Substitutions in a minibinder against a periplasmic heavy metal sensor

The target was a periplasmic heavy metal sensor from unclassified Candidatus Rokubacteria.

Target sequence: MKTLSEMKTMRVRSAGWAAVVLAVLLASGAQPAAAQSMGPGMGHGWGRDSGLALPFLIRAVNLTPEQDARVRAILSSHRTATRSTMEQLRKAQEELADKLITPGQVQAADVQPQLQQIGQLREQLLHDSAQIALDVRAILTPEQLAKAGQVKTRMQRLRVEMRQLFEQARP

Starting binder sequence: SLEKLERILEGMKGVIQRFRDARGPYYEQEKKEKKADPNDDKAGNFIEAFDAFEQELLDNYNAVLEMYLEEKRKQ

The two are predicted to dock like this:
């Protein structure tokens, strides 16, 4: 009887999915260590903060081969800059953490440069993510956009229904 | 109490099944693209997004299943 253990193992593999979201769509900027939508302590960033990940919605609208190639080109063209910004963010966050655990007196002024750098990098990631989403959106027909909205609404309804059932089970 | 939890679990199974039914066409498309280019990391990303949503649903189901099994042990 390993159903729960297997599901928790899948959660470890789901941490790899967060990197995938970052690398394909939201690595375009939004993610997971940085964005408020990803919430540092929540563990539900990609699916709950944004509703559904953009790759899922794009797939649901049946892209033509030409549209699919253009989406891949958009994602590829942003990959290097997004990865570079995320690495800089990770390093800035590590520097902040190192200062906070340094013995002795540490005041807000001592970490202000790191806080400013982290804020700027997070804003850049947000802008990059938004631009990728807008570029991909521009490829879609109005009918495909409407279908993406329908799929998003349908999946959100399933999530809400599941939450309601869970709340009924709580003491 | 056990009867209530059983009904809730059946409802949750229904939600999960509706998601699995809805994703089926998208899964088949992803499998075709992955087979055509096995080294395409982008195709794998779409499958992982579907799996992550399903995992969210399964986590809720398993939490209630734990409640049910614990209650059953008491009886």
């Amino acid at each position: 009887m390993k159903t729960l253990s297997e599901m928790k193992t899948m959660r470890v593999r789901s941490a790899g999915w967060a990197a995938v979201v970052l690398a394909v769509l939201l690595a375009s900027g939004a993610q997971p260590a940085a964005a408020q939508s990803m919430g540092p302590g929540m563990g539900h960033g990609w699916g709950r903060d944004s509703g559904l990940a953009l790759p899922f919605l794009i797939r649901a609208v049946n892209l033509t081969p030409e549209q699919d190639a253009r989406v891949r080109a958009i994602l590829s063209s942003h990959r290097t800059a997004t990865r570079s910004t995320m690495e800089q963010l990770r390093k800035a966050q590590e520097e902040l953490a190192d200062k906070l655990i340094t013995p002795g007196q540490v005041q807000a002024a001592d970490v202000q440069p790191q806080l400013q750098q982290i804020g700027q990098l997070r804003e850049q990631l947000l802008h990059d993510s938004a631009q990728i989403a807008l570029d991909v959106r521009a490829i879609l027909t109005p009918e495909q956009l409407a279908k993406a909205g329908q799929v998003k609404t349908r999946m959100q309804r399933l999530r809400v229904e599941m939450r309601q059932l869970f709340e009924q089970a709580r003491p | 109490s056990l009867e209530k939890l059983e009904r809730i679990l059946e409802g949750m199974k229904g939600v999960i099944q509706r998601f699995r039914d809805a994703r089926g066409p998208y899964y088949e498309q992803e499998k075709k693209e992955k087979k055509a280019d096995p080294n395409d990391d982008k195709a794998g990303n779409f499958i992982e997004a579907f799996d992550a949503f399903e995992q969210e649903l399964l986590d809720n189901y398993n939490a209630v299943l734990e409640m049910y099994l614990e209650e059953k042990r008491k009886q």

All structures and outcomes described here were computed, and none was measured in the laboratory.

1. The F19L substitution left predicted binding about the same as in the starting design, which served as the first reference. In the binder's first helix, Phe19 had rested against the target's Phe56 and Met155. Leu19 kept Met155 and reached Leu158, while the binder shifted and its Phe46 took up contact with Phe56. A smaller hydrophobic residue apparently sufficed here. The reference was kept.

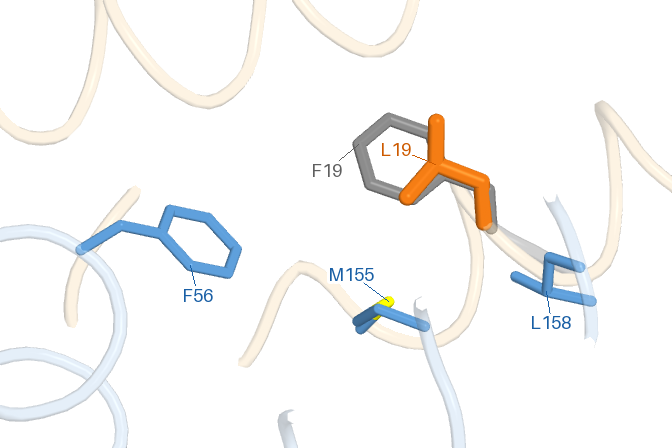
F19L beside target Phe56, Met155 and Leu158, with the old side chain in gray, the new one in orange and target residues in blue. Dashes in these pictures mark polar contacts in a single prediction; the text follows the consensus of the predictions, so the two can differ.

2. E33A made no appreciable difference to predicted affinity. Glu33, in the first helix, had formed salt bridges with the target's Arg59 and Arg72, and alanine made no lasting contact. Exposed ion pairs often contribute little because water competes for both partners, which may explain why these were dispensable. The reference did not change.

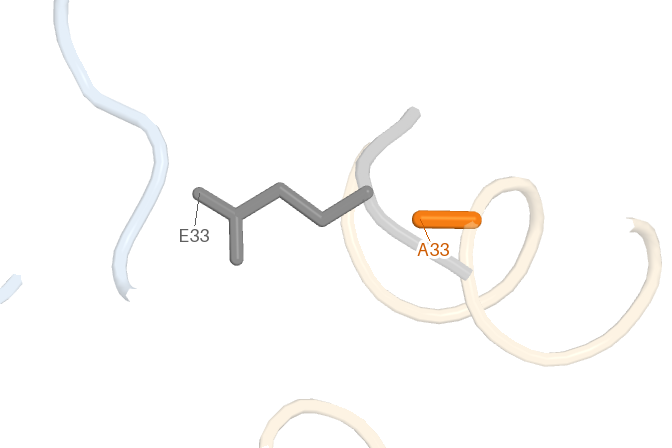
E33A, with the old binder overlaid on the new pose and no target residue near enough to be drawn.

3. The double mutant I8H/Q29W was predicted to impair binding severely and was discarded. Both positions lay in the first helix, where Ile8 had nestled against the target's Leu165, Gln168 and Ala169, and Gln29 had only grazed its Arg59. Polar histidine could have suited the largely nonpolar patch poorly, or tryptophan could have been too bulky. The mutant could not be placed reliably on the target, so both explanations remained speculative.

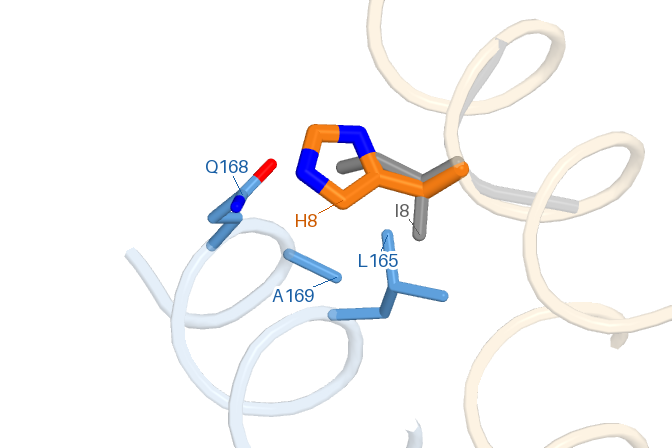
I8H overlaid on the earlier design's pose, with target Leu165, Gln168 and Ala169.

4. With F46W, predicted binding was essentially unchanged. Phe46, in the second helix, had touched the target's Pro55, whereas the larger tryptophan lay against its Arg59. Aromatic rings can pair well with arginine, but the binder's Tyr26 and Glu30 lost their own packing against that residue. The mutant seemed to trade one set of contacts for another, and it was not retained.

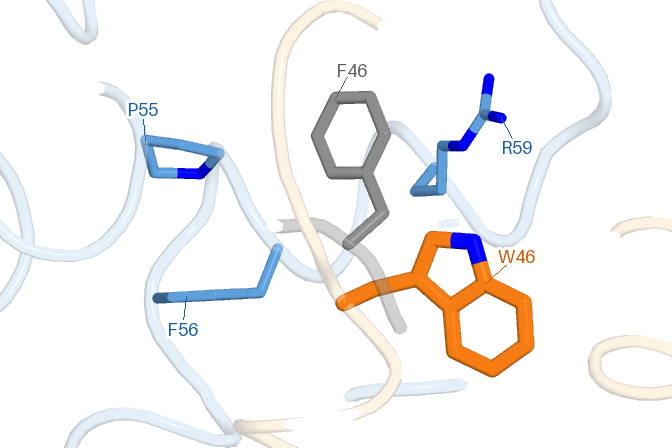
F46W with target Pro55, Phe56 and Arg59.

5. Predicted affinity also held steady with E66I. Neither glutamate nor isoleucine at this second-helix position engaged the target consistently, so the added hydrophobic surface had no regular partner. As the pose moved, the binder's Asn45 met the target's Trp17, and its Glu33 lost the salt bridge to Arg72. The reference stood.

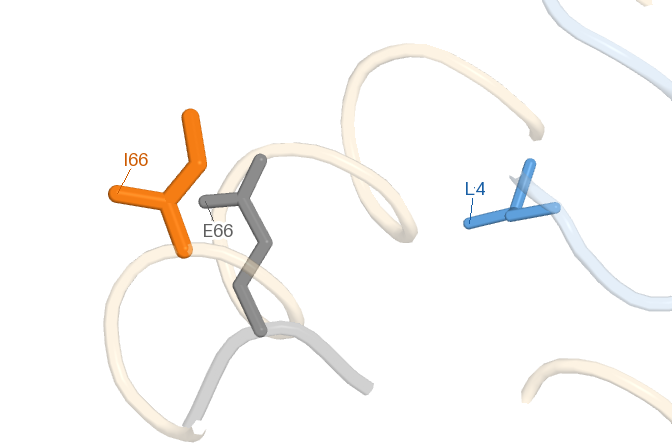
E66I with target Leu4.

6. Combining R18K and N45D was predicted neither to stabilize nor to destabilize the complex. Like arginine, Lys18 in the first helix lay along the target's Leu158 and paired with its Glu161, suggesting that either long, positive side chain could serve. In the second helix, Asp45 touched the target's Trp17, where Asn45 had lacked a regular partner. Neither substitution was carried forward.

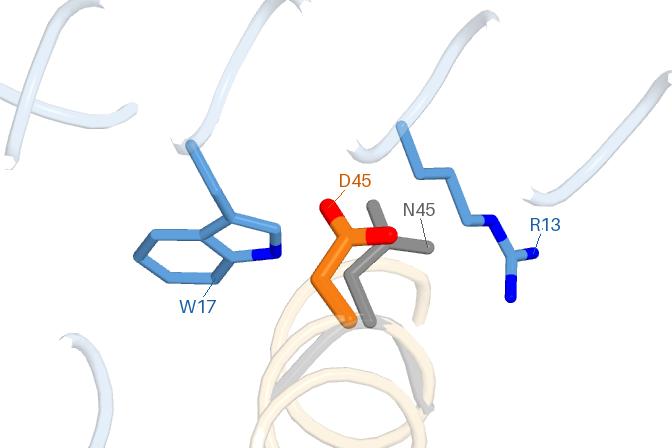
N45D near target Arg13 and Trp17, with the old binder overlaid on the new pose.

7. E30A was predicted to improve binding. Glu30, in the first helix, had packed against the target's Arg59 and formed a salt bridge with it, and alanine gave up both interactions. The binder resettled, and its Tyr26 and Glu33 also released Arg59. In exchange, its Ala22 made a backbone hydrogen bond to Arg59 and packed against the target's Arg154 and Met155. The shorter side chain may have allowed a fit worth more than the lost ion pairs. This mutant became the reference.

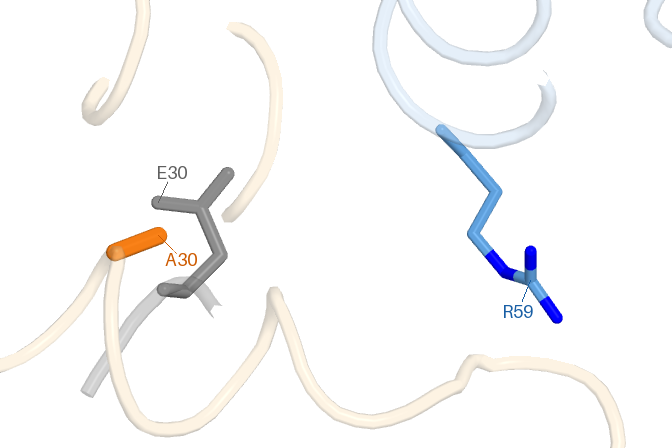
E30A with target Arg59.

8. Adding K13E and D51N made predicted binding stronger than that of the E30A reference. Neither position 13 in the first helix nor position 51 in the second held a persistent target contact, before or after. The pose nevertheless changed: the binder's Ala22 lost its recent contacts, while its Phe19 and Arg23 settled against the target's Phe56. Arg23 also approached the target's like-charged Arg154. The benefit was presumably indirect and could not be assigned to either substitution. Both joined E30A in the new reference.

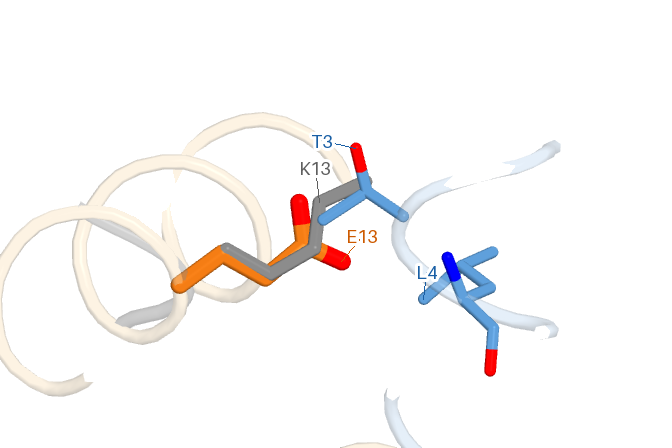
K13E near target Thr3 and Leu4, with the old binder overlaid on the new pose.

9. The K42Y/A49V mutant, altered twice in the second helix, had lower predicted affinity and was set aside. Lys42 had packed against the target's Ile58 and Arg72 and formed a salt bridge with Asp68, despite the nearby positive charges of Arg59 and Arg72. Tyrosine replaced that bridge with a hydrogen bond and lay against Arg59, Val71, Arg72 and Leu75. Ala49 had touched the target's Pro55 and Phe56, but valine kept only Phe56. The binder's Arg23 also left Phe56 and Met155. Either larger side chain might have unseated the binder.

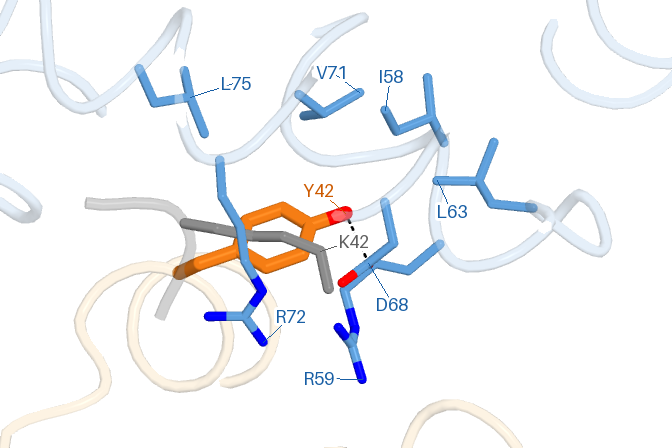
K42Y among target Ile58, Arg59, Asp68, Val71, Arg72 and Leu75.

10. Together, L5K and D41G were predicted to destabilize the complex greatly. Leu5, early in the first helix, had packed against the target's Ala169, which lysine only brushed. Asp41, at the start of the second helix, had contacted the target's Leu75 and formed a salt bridge with Arg79, and glycine did neither. The binder's Phe19 and Arg23 also lost Phe56 on the target. Losing a hydrophobic contact, losing an ion pair or loosening the helix could each have contributed. The reference was kept.

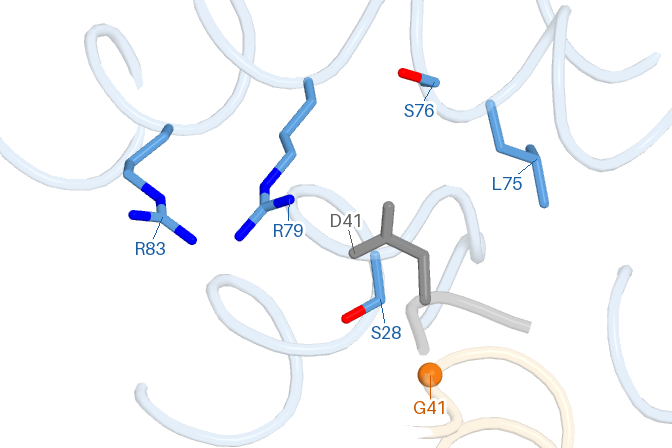
D41G with target Ser28, Leu75, Ser76, Arg79 and Arg83.

11. E48R with N62Q had little effect on predicted binding. Both positions were in the second helix, and neither made a sustained target contact with its old or new side chain. This probably explained why even a charge reversal was tolerated in this mutant. Neither substitution was adopted.

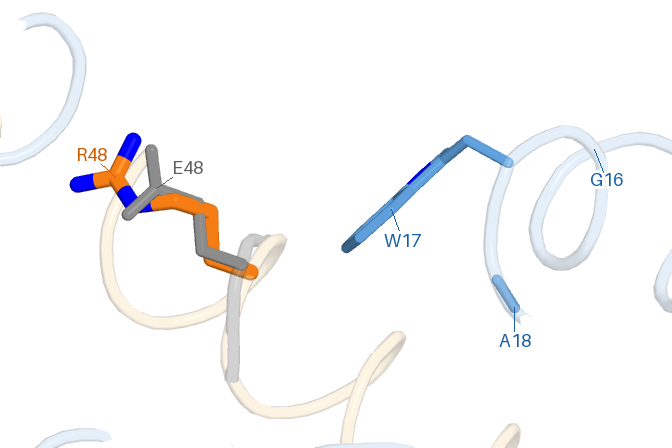
E48R near target Gly16, Trp17 and Ala18.

12. K42Y on its own made predicted binding much weaker than that of the reference. Tyrosine again spread across the target's Arg59, Val71, Arg72 and Leu75, and it touched Asp68 without the hydrogen bond seen in mutant 9. Lysine's salt bridge was gone, and the binder's Phe19 and Arg23 left the target's Phe56. The site appeared to prefer a flexible, positive side chain to a broad ring. K42Y was thus sufficient to cause a loss, and the accompanying A49V had, if anything, softened it in mutant 9. Lys42 was retained.

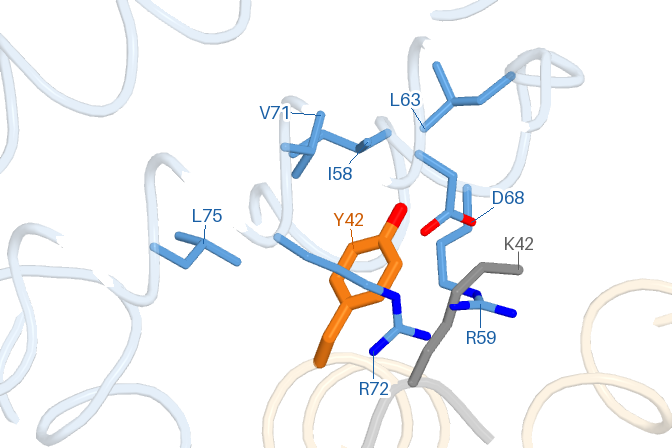
K42Y with target Ile58, Arg59, Asp68, Val71, Arg72 and Leu75.

13. Predicted affinity was far lower when E48R was paired with A49V. In a shifted pose, the binder's Arg48 met the target's Val20 and Val24, where glutamate had lacked a partner. Val49 gave up alanine's contacts with the target's Pro55 and Phe56 and only skimmed other residues. The tolerance of E48R in mutant 11 cast suspicion on the branched valine, but valine had added no evident penalty in mutant 9. Its effect may therefore have depended on the surrounding sequence. The pair was dropped.

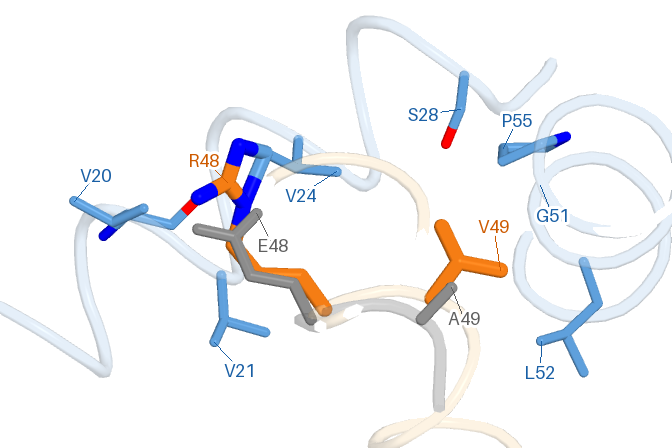
A49V and E48R with target Val20, Val24, Ser28, Leu52 and Pro55.

14. The E54R mutant matched the reference closely in predicted binding. Although the pose shifted, neither glutamate nor arginine at this second-helix position found a steady partner on the target. Its charge seemed to matter little, and the reference remained in place.

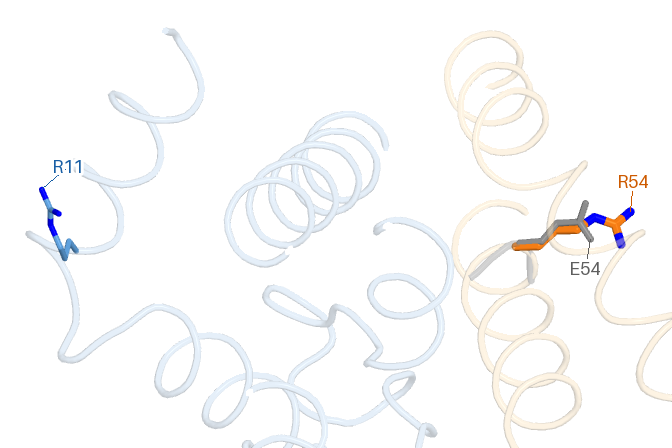
E54R near target Arg11.

15. I8V and L58F together left the predicted stability of the complex about where it was. Val8 in the first helix preserved isoleucine's contacts with the target's Leu165, Gln168 and Ala169. Phe58 in the second helix touched the target's Met10, as leucine had. The binder's Asn60 lost contact with the target's Phe166, at no evident net cost. Both sites appeared to accept a modest change in size when the side chain stayed hydrophobic. The reference was unchanged.

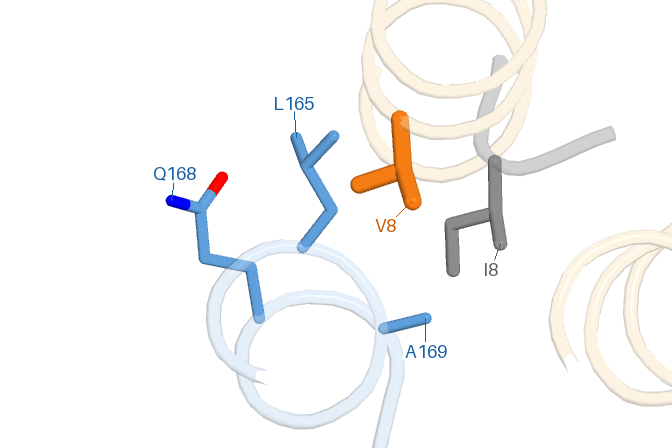
I8V with target Leu165, Gln168 and Ala169.

16. The combination of E33Q and E48M was predicted to impair binding sharply. In the reference, Glu33 in the first helix again bridged to the target's Arg59 and Arg72, whereas neutral glutamine scarcely reached Arg72. Met48 in the second helix, like glutamate, had no regular partner. The binder's Phe19 and Arg23 also slipped off the target's Phe56. Since E33A had been tolerated in the starting design, the lost charge was not a sufficient explanation, and the contacts did not settle the cause. Neither substitution was kept.

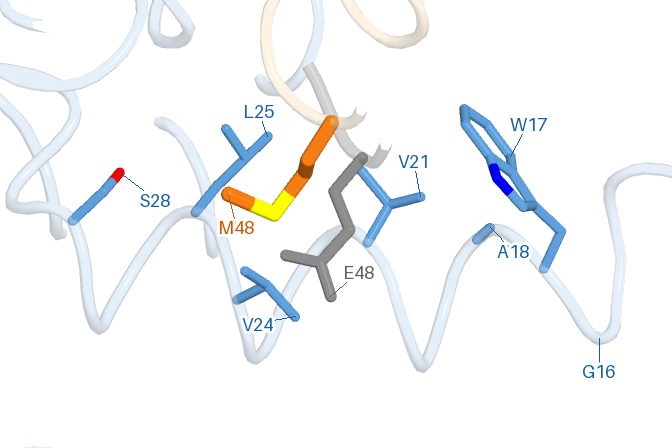
E48M near target Trp17, Val21, Val24, Leu25 and Ser28.

17. With A30G, predicted binding was much weaker. Alanine and glycine both made only glancing contact with the target's Arg59, but the pose changed and the binder's Arg23 lost the target's Phe56 and Met155. Glycine favors helices much less than alanine or glutamate does, so it may have loosened the first helix. Ala30 was retained.

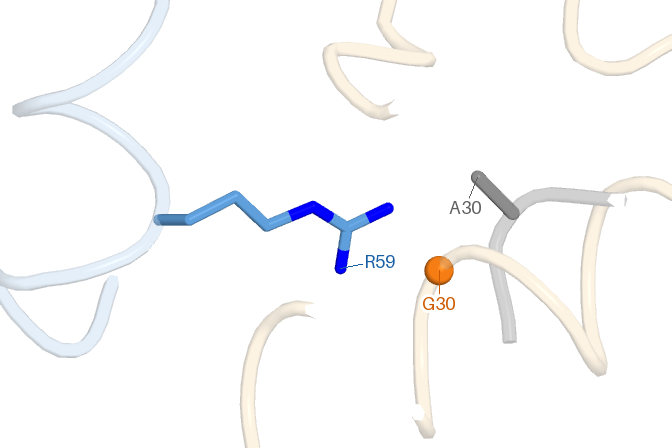
A30G with target Arg59.

The best design was mutant 8, which carried K13E, E30A and D51N. Its modelled interface was confident, and its predicted binding was much stronger than that of the starting design.

Final binder sequence: SLEKLERILEGMEGVIQRFRDARGPYYEQAKKEKKADPNDDKAGNFIEAFNAFEQELLDNYNAVLEMYLEEKRKQ

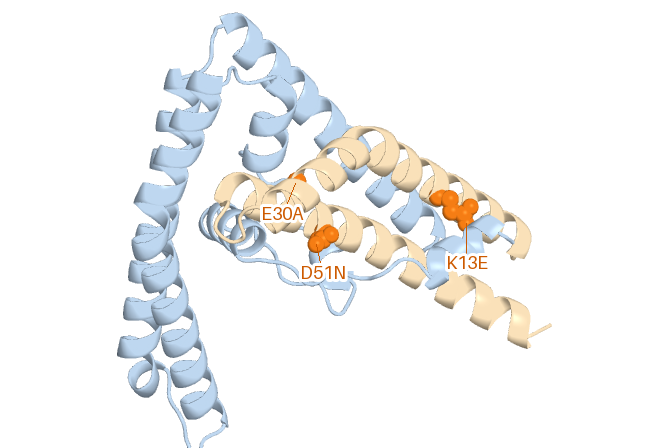
The whole final complex, with the target in pale blue, the binder in pale orange and the side chains that differ from the start as orange spheres.

Overall, the predictions favored two helices presenting a largely hydrophobic face to the target. Binder Leu5, Ile8, Met12, Val15, Ile16, Leu57, Val64 and Met67 covered the target stretch from Leu158 to Ala169. Binder Phe19, Phe46, Ala49 and Phe53 gathered around target Phe56, with Phe19 and Phe53 also reaching Met155. Many of these positions were never varied, so their roles were inferred from contacts alone. Hydrophobic exchanges at positions 8, 19, 46 and 58 were tolerated without gain.

Around this face, the models favored complementary charges: binder Lys42 with target Asp68, Arg18 or Lys18 with Glu161, Asp41 with Arg79, Glu56 with Arg159, and Glu33 and Asp40 with Arg72. Not every salt bridge helped, however. At binder position 30, small, helix-forming alanine was preferred even to a glutamate that paired with target Arg59. Binder Glu13 and Asn51 were favored as a pair despite making no steady contact.

The clearest substitutions to avoid were tyrosine at binder position 42 and glycine at position 30. I8H/Q29W, L5K/D41G, E48R/A49V and E33Q/E48M were disfavored as pairs, with individual blame unresolved. Most mutants with weaker predicted binding had drawn binder Phe19 or Arg23 away from target Phe56, which suggested preserving the fit around that residue when changing other positions.